Researcher: The target is a plasmid stabilization system protein from Hyphomicrobiales. Where does this antibody Fv sit on it?

Target: MKLVFDDQALADIENIFRWISQDNAAAAKAVVDRLLGSIELLISFPLIGRVGRESGTFEWVVPRLPYIVVYEIHQHADQVLITAVFHGAQDRSRDTEDSE

Starting Fv: VH: QVQLVQSGAEVKKPGSSVKVSCKASGGTLRNLRINWVRQAPGQGLEWMGGINLDYGIANYAQKFQGRVTITADKSTSTAYMELSSLRSEDTAVYYCARLREDEGTGGILIDVWGQGTTVTVSS VL: QSVLTQPPSASGTPGQRVTISCSGSSSLMNNGLLNWYQQLPGTAPKLLIYDDDYRPSGVPDRFSGSKSGTSASLAISGLQSEDEADYYCAALTGSSDGVVFGGGIKLTVL

Predicted structure:
């Protein structure tokens, strides 16, 4: 599969960069590099995220960052479409989240 | 707790195929992701590929692309790994293992392993 | 091609603290998804540590993980004879390699 970012997802990432850059441009670059590197895991593990709040989407909490990635899986196009990135759920107890 | 039980040991001739099964039971079986890892005698662990049982979507390590086929039967919670054109170098223990996400943190882990299936390829 | 490098062996005596290392490229190590496995002779691997430093329920607290830059470590305090095993690091990638295992390290308890 390959990654495609829609316009909203690109804008979200750009806004993250600008927000952090107000205080520290090197930190902004490091966070965005880590975010993009983590999103690449969806190429090999597209179904690791949970069913998203919007129909047809998946949501994945990026490890060790405060961001949630929203995406769609388009099997016919062999593509993972990143549709949004937002500041979301914080680190929680890892084992207790599996006990449903 | 999810448990993974694999099919029994196999002895095969070069050029043939082997199909190993991995049945999941217990625990939460929704969105179950089964991965295959092999270990040749005296060697390390080697990832072969995986499948999501609910969606039937498989992915493969580049080394095994074209020789390995990973399938699933959702109704029996069983994954299958078939390796074709066997060579003596394919002699190994073949493991299935569950890959999951820690929903609180987004971490990805392989936490439950089957008992292993010994495949011996000898001429 | 993604590679995780581990020394081939290590040793310690009962009660000692030992550290087992793992290293890889920055792209492989940068996302916080490094796992550690113990494999006792003749058995399947067992998860010890995930996400660099998290210990699942049931794993003794004398096992701990850490990662700094491109180097990661598994520490075993209060070494016991039953800790004699092979230890593997593993990283998840977005490449066609998917899951990358280190070569493994044989820990001998003297």
């Amino acid at each position: 599969m390959k990654l495609v970012f829609d316009d909203q997802a690109l804008a979200d990432i750009e806004n993250i960069f600008r927000w952090i850059s107000q205080d520290n441009a090197a930190a902004a670059k490091a966070v965005v590099d880590r975010l993009l590197g983590s999103i690449e895991l969806l190429i090999s593990f597209p179904l690791i995220g949970r069913v998203g709040r919007e129909s047809g989407t998946f949501e994945w909490v990026v490890p060790r960052l405060p961001y949630i990635v929203v995406y769609e899986i388009h099997q016919h196009a062999d593509q993972v479409l990143i549709t949004a990135v937002f500041h979301g759920a914080q680190d929680r107890s890892r084992d207790t989240e599996d006990s449903e | 707790q999810v448990q993974l039980v694999q099919s029994g040991a196999e002895v095969k001739k070069p050029g043939s195929s082997v199909k190993v099964s991995c049945k999941a039971s217990g625990g939460t079986l929704r969105n179950l992701r089964i991965n295959w890892v092999r270990q040749a005698p005296g060697q390390g662990l080697e990832w072969m590929g995986g499948i999501n049982l609910d969606y039937g979507i498989a992915n493969y390590a580049q080394k095994f692309q074209g020789r390995v086929t990973i399938t699933a039967d959702k109704s029996t919670s069983t994954a299958y790994m078939e390796l074709s054109s066997l060579r003596s170098e394919d002699t190994a223990v073949y493991y299935c293992a569950r890959l999951r996400e820690d929903e609180g943190t987004g971490g990805i882990l392989i936490d439950v392993w089957g008992q292993g299936t010994t495949v011996t390829v000898s001429s | 091609q993604s590679v995780l490098t581990q020394p081939p062996s290590a040793s310690g005596t009962p009660g000692q603290r030992v550290t087992i290392s793992c290293s890889g490229s920055s792209s492989l190590m940068n996302n916080g998804l490094l796992n550690w496995y113990q494999q006792l002779p003749g058995t399947a691997p067992k998860l010890l540590i995930y996400d660099d430093d998290y210990r699942p329920s049931g794993v003794p607290d004398r096992f701990s993980g850490s990662k700094s830059g491109t180097s990661a470590s598994l520490a075993i305090s209060g070494l016991q004879s039953e800790d004699e095993a092979d230890y593997y690091c593993a990283a998840l990638t977005g490449s066609s390699d998917g899951v990358v295992f280190g070569g493994g390290i044989k820990l001998t308890v003297l």

Modeller: It covers the Ser44 to Ile48 stretch, where a helix runs into a loop, and reaches Pro63 and Arg64 in another loop. Binder residues carry HC or LC for heavy or light chain, each numbered sequentially; unprefixed residues are the target's. All structures and binding effects here are predicted, not measured. Each variant is compared with the template, the best design so far.

Researcher: What does HC N31D + HC R100K do? HC Asn31 grazes Leu47 and Gly49, and HC Arg100 grazes Ile48 and Asp95.

Modeller: Predicted binding is about the same. Neither replacement holds a steady contact, so probably little is at stake.

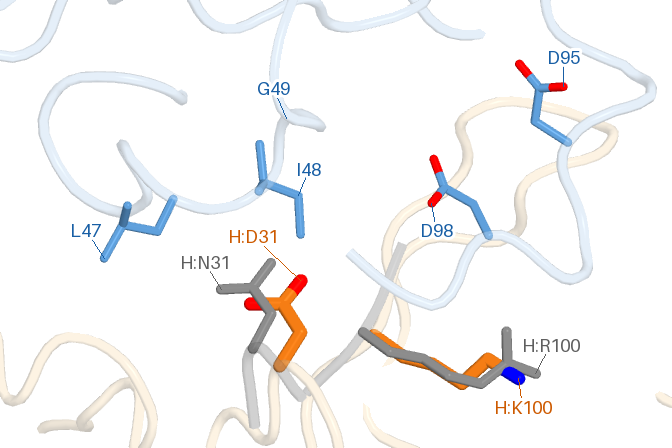
HC N31D + HC R100K near Leu47, Ile48, Gly49 and Asp95, with old side chains gray, new ones orange and target residues blue. Throughout, dashed lines are the polar contacts of just the one model drawn; the text goes by what most predictions agree on, which may be fewer bonds.

Researcher: And HC N52V + LC G94Y? HC Asn52 rests against Leu47, and the LC Gly94 backbone hydrogen-bonds to Ser44.

Modeller: Predicted binding is far weaker. No reliable pose emerges, so contacts cannot explain it. Tyrosine may crowd the helix, but neither edit is isolated.

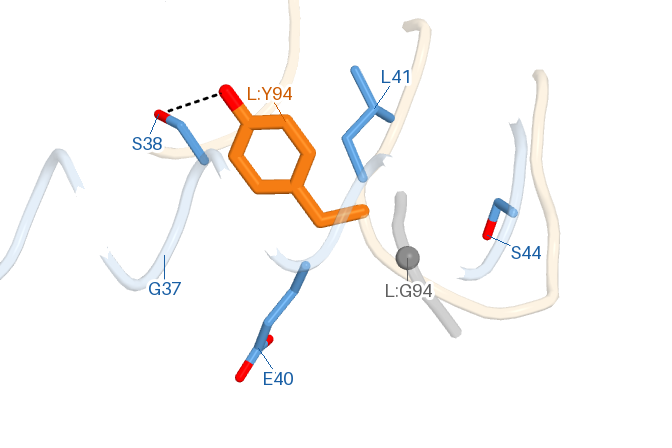
LC G94Y near Glu40, Leu41 and Ser44.

Researcher: What about LC D53E + LC R55H? LC Asp53 forms a salt bridge with Arg64, while LC Arg55 has no lasting contact.

Modeller: It scores level with the template. LC Glu53 keeps the bridge, suggesting either acid can reach.

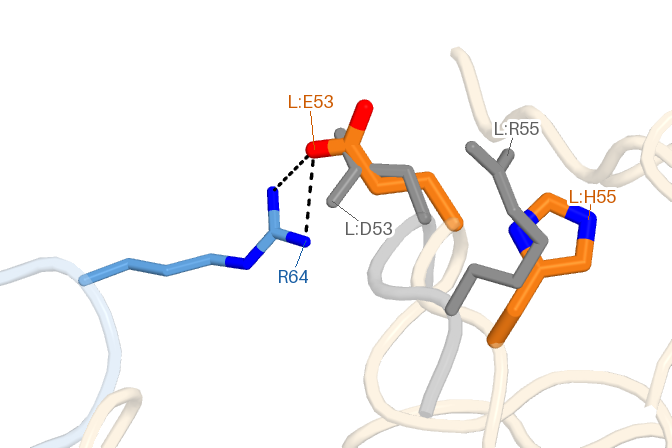
LC D53E + LC R55H with Arg64.

Researcher: HC N52R + LC S57N changes that Leu47 neighbour and a serine outside the interface. What happens?

Modeller: Predicted binding hardly moves. HC Arg52 still meets Leu47 and hydrogen-bonds to the Leu47 and Gly49 backbones, and HC Arg98 pairs with Glu97. The cost of shedding water may offset these gains.

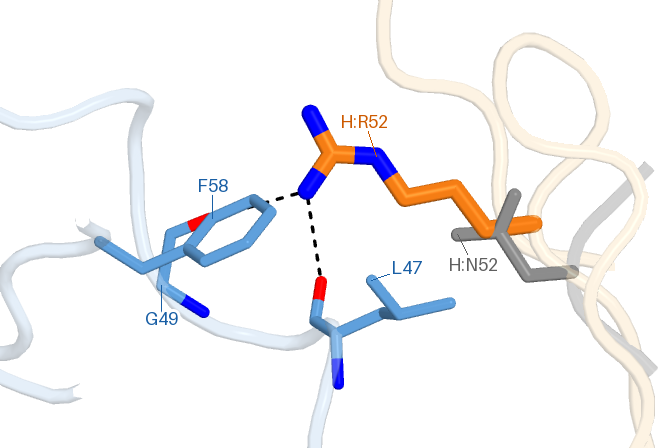
HC N52R near Leu47, Gly49 and Phe58.

Researcher: And HC T105D + LC S95N? HC Thr105 skims Val61, Pro63, Arg64 and Arg92; LC Ser95 hydrogen-bonds to Ser44.

Modeller: The variant scores about even. HC Asp105 remains peripheral, and LC Asn95 keeps the bond, presumably because it uses the binder's backbone.

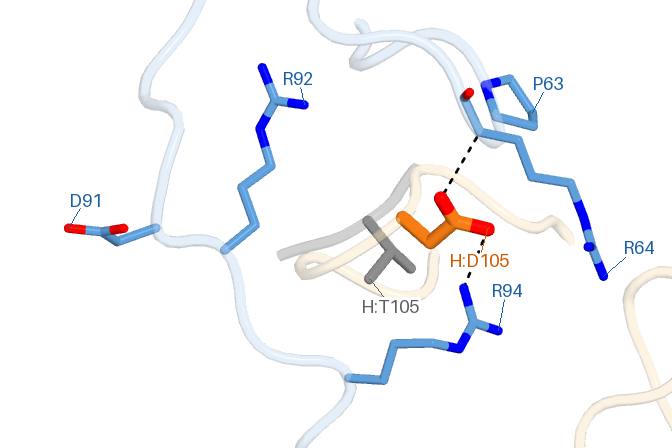
HC T105D near Pro63, Arg64 and Arg92.

Researcher: How does HC R33N + HC E101Q fare? Both old residues lie against Ile48, and HC Arg33 hydrogen-bonds to the Leu47 and Ile48 backbones.

Modeller: Predicted binding is far stronger, and this becomes the template. HC Asn33 keeps the Leu47 bond, while HC Gln101 contacts Ile48 and Val61 and bonds to the Val61 backbone. Elsewhere, HC Asn31 bonds to the Gly49 backbone, HC Trp47 meets Phe45, and HC Glu103 pairs with Arg50. Neutral amides probably suit this hydrophobic patch better than charges, though the edits share the credit.

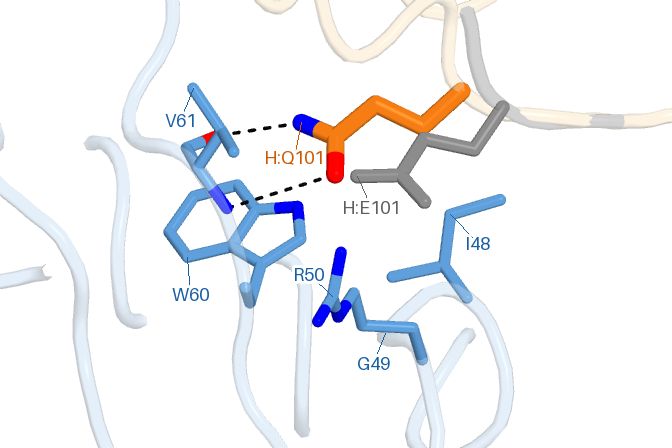
HC E101Q near Ile48, Arg50, Trp60 and Val61.

Researcher: What of HC N52W + LC S96T? HC Asn52 touches Leu47, and LC Ser96 brushes Ser44.

Modeller: It scores below the template. HC Trp52 spreads over Phe45, Pro46 and Leu47, but the HC Asn31 and HC Asn33 hydrogen bonds and the HC Trp47 contact disappear. The large ring may displace its neighbours.

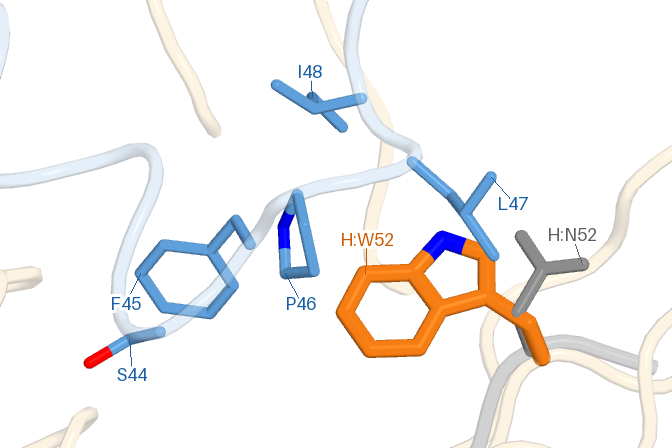
HC N52W near Phe45, Pro46 and Leu47.

Researcher: And HC N33H + LC D51Q? HC Asn33 bonds to Leu47; LC Asp51 holds Arg64 by a backbone hydrogen bond and a salt bridge.

Modeller: The pair is predicted to impair binding. HC His33 keeps its bond and presses against Leu47 and Ile48. LC Gln51 loses the bridge, although LC Asp52 gains one. Ring bulk or the lost charge could be responsible.

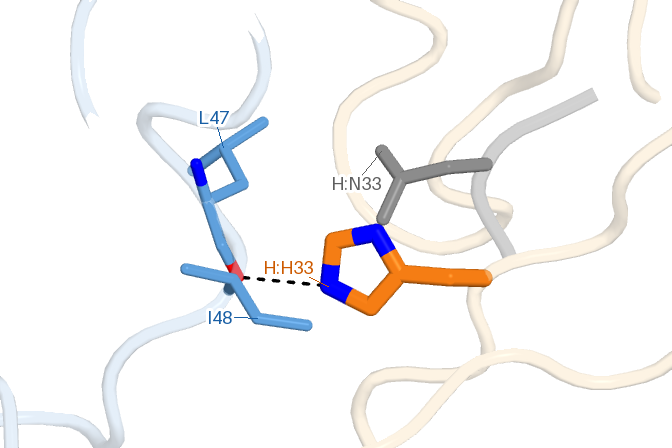
HC N33H beside Leu47 and Ile48.

Researcher: In HC I57K + LC S96N, the isoleucine starts against Leu47 and Gln75, and the serine near Ser44. What follows?

Modeller: Predicted binding is weaker. HC Lys57 only skims Met1, Leu47 and Gln75, and LC Asn96 stays marginal. Lost hydrophobic packing probably outweighs a new bridge between HC Arg100 and Asp95.

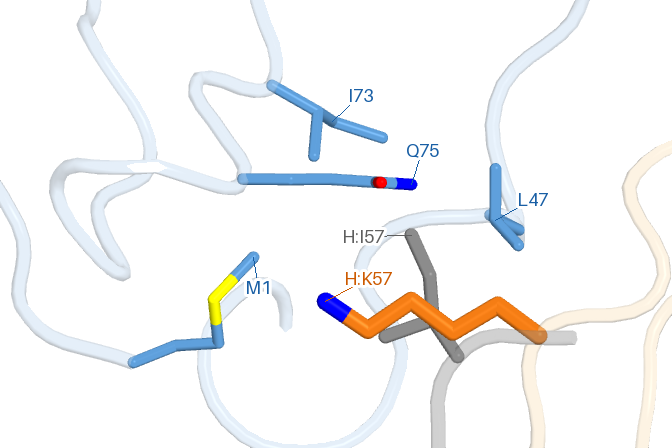
HC I57K near Met1, Leu47 and Gln75.

Researcher: What about HC Q101I + LC T93F? HC Gln101 engages Ile48 and Val61, while LC Thr93 lightly touches Leu41, Ser44 and Phe45.

Modeller: This scores below the template. The LC Phe93 backbone bonds to Ser44, but HC Ile101 retains only Ile48, and the HC Asn31 and HC Asn33 bonds vanish. Isoleucine's side chain cannot hydrogen-bond to Val61, which plausibly contributes.

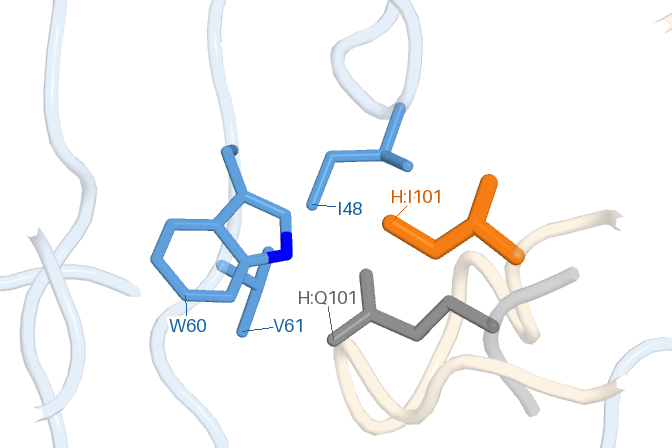
HC Q101I near Ile48, Trp60 and Val61.

Researcher: And HC R100T + LC L33A? HC Arg100 grazes Ile48, and LC Leu33 sits against Leu41 and Pro63.

Modeller: Predicted binding is essentially unchanged. LC Ala33 loses that packing, while LC Asn31 gains a backbone hydrogen bond to Ser38. The leucine's contribution seems small or replaceable.

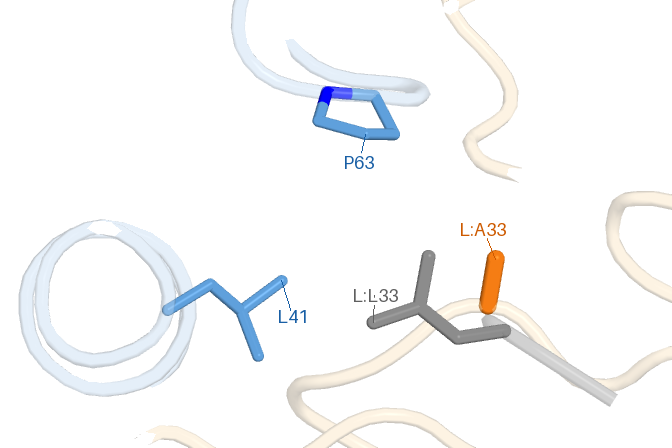
LC L33A with Leu41 and Pro63.

Researcher: HC G106W + LC G98L replaces glycines, the first brushing Val61 and Pro63, the second Phe45. How does it compare?

Modeller: It is predicted to impair binding. HC Trp106 meets Val61, and LC Leu98 meets Leu41, Ser44 and Phe45. However, packing is lost between HC Trp47 and Phe45, HC Leu99 and Ile48, and HC Gln101 and Val61. The added bulk appears to compete with existing contacts.

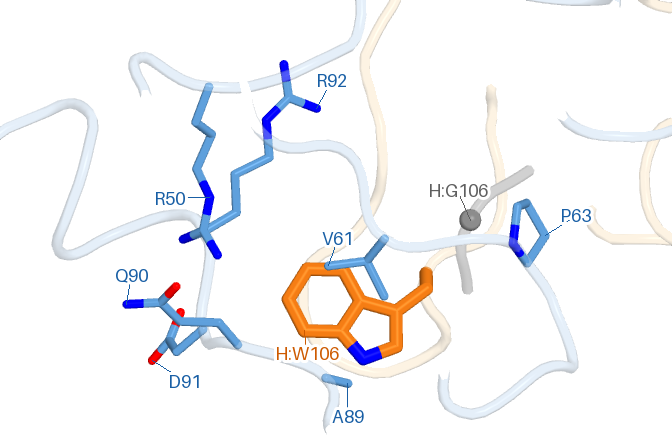
HC G106W near Arg50, Val61 and Pro63.

Researcher: What about HC I108V + LC L92I? HC Ile108 contacts Ile48 and Trp60, and LC Leu92 contacts Phe45.

Modeller: The variant scores above the template and replaces it. Both new residues keep those partners, and HC Gln101 now reaches Trp60. Subtle reshaping may allow a closer fit, though either edit could be responsible.

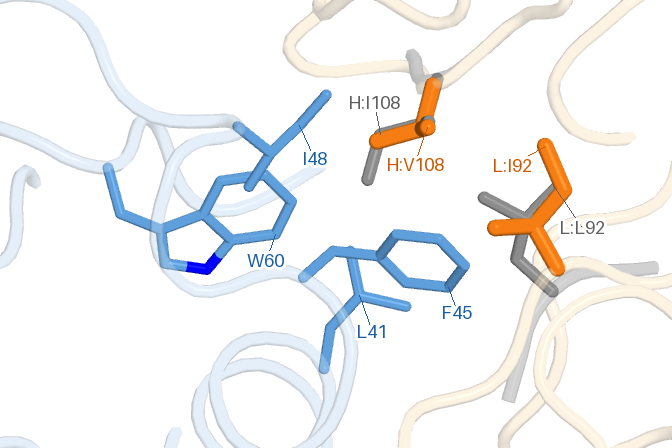
HC I108V + LC L92I near Phe45, Ile48 and Trp60.

Researcher: And HC E103M + LC D51N? These acids form salt bridges with Arg50 and Arg64, respectively.

Modeller: Predicted binding stays about level. Each replacement lies against its arginine without a bridge, and LC Tyr54 loses contact with Arg64. LC Asp52 now pairs with Arg64, perhaps compensating.

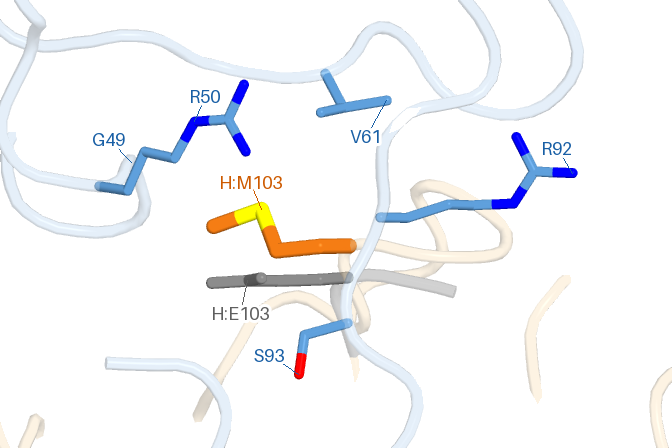
HC E103M near Gly49, Arg50 and Val61.

Researcher: How about HC A58T + LC L33I? HC Ala58 has no steady contact, and LC Leu33 meets Leu41 and Pro63.

Modeller: It scores much like the template. HC Thr58 stays off the target and LC Ile33 only grazes its partners, again suggesting a tolerant position.

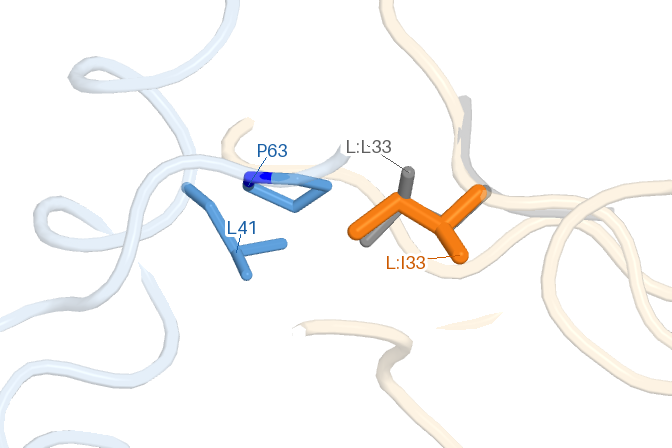
LC L33I beside Leu41 and Pro63.

Researcher: Which design ranks highest overall?

Modeller: The one carrying HC R33N + HC E101Q + HC I108V + LC L92I. Its modelled interface is confident, and its predicted binding is far stronger than the start's.

Final Fv: VH: QVQLVQSGAEVKKPGSSVKVSCKASGGTLRNLNINWVRQAPGQGLEWMGGINLDYGIANYAQKFQGRVTITADKSTSTAYMELSSLRSEDTAVYYCARLRQDEGTGGVLIDVWGQGTTVTVSS VL: QSVLTQPPSASGTPGQRVTISCSGSSSLMNNGLLNWYQQLPGTAPKLLIYDDDYRPSGVPDRFSGSKSGTSASLAISGLQSEDEADYYCAAITGSSDGVVFGGGIKLTVL

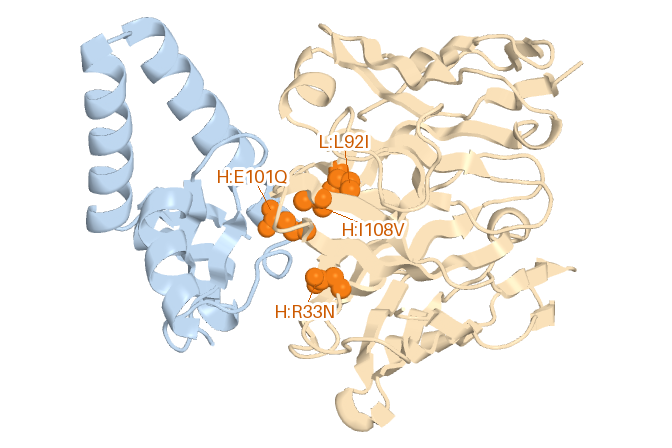
The final complex, with the target pale blue, the binder pale orange and side chains differing from the start as orange spheres.

Researcher: So what does this target want from a binder?

Modeller: The predictions favor snug hydrophobic packing: HC Trp47, HC Leu99 and LC Ile92 around Phe45, HC Tyr55 and HC Ile57 on Leu47, and HC Val108 against Ile48 and Trp60. They favor neutral amides bonding to the target's backbone, notably HC Asn33 to Leu47 and HC Gln101 to Val61, supported by HC Asn31 and HC Asn59. The LC Gly94 and LC Ser95 backbones hold Ser44.

Acids at HC 103, LC 51 and LC 53 complement Arg50 and Arg64, although some of those bridges appear replaceable, and LC 33 tolerates change. Judging from paired edits, the predictions argue against charges at HC 33 and HC 101 together, lysine at HC 57, isoleucine at HC 101, tryptophan at HC 52, and bulky replacements for the glycines at HC 106, LC 94 and LC 98.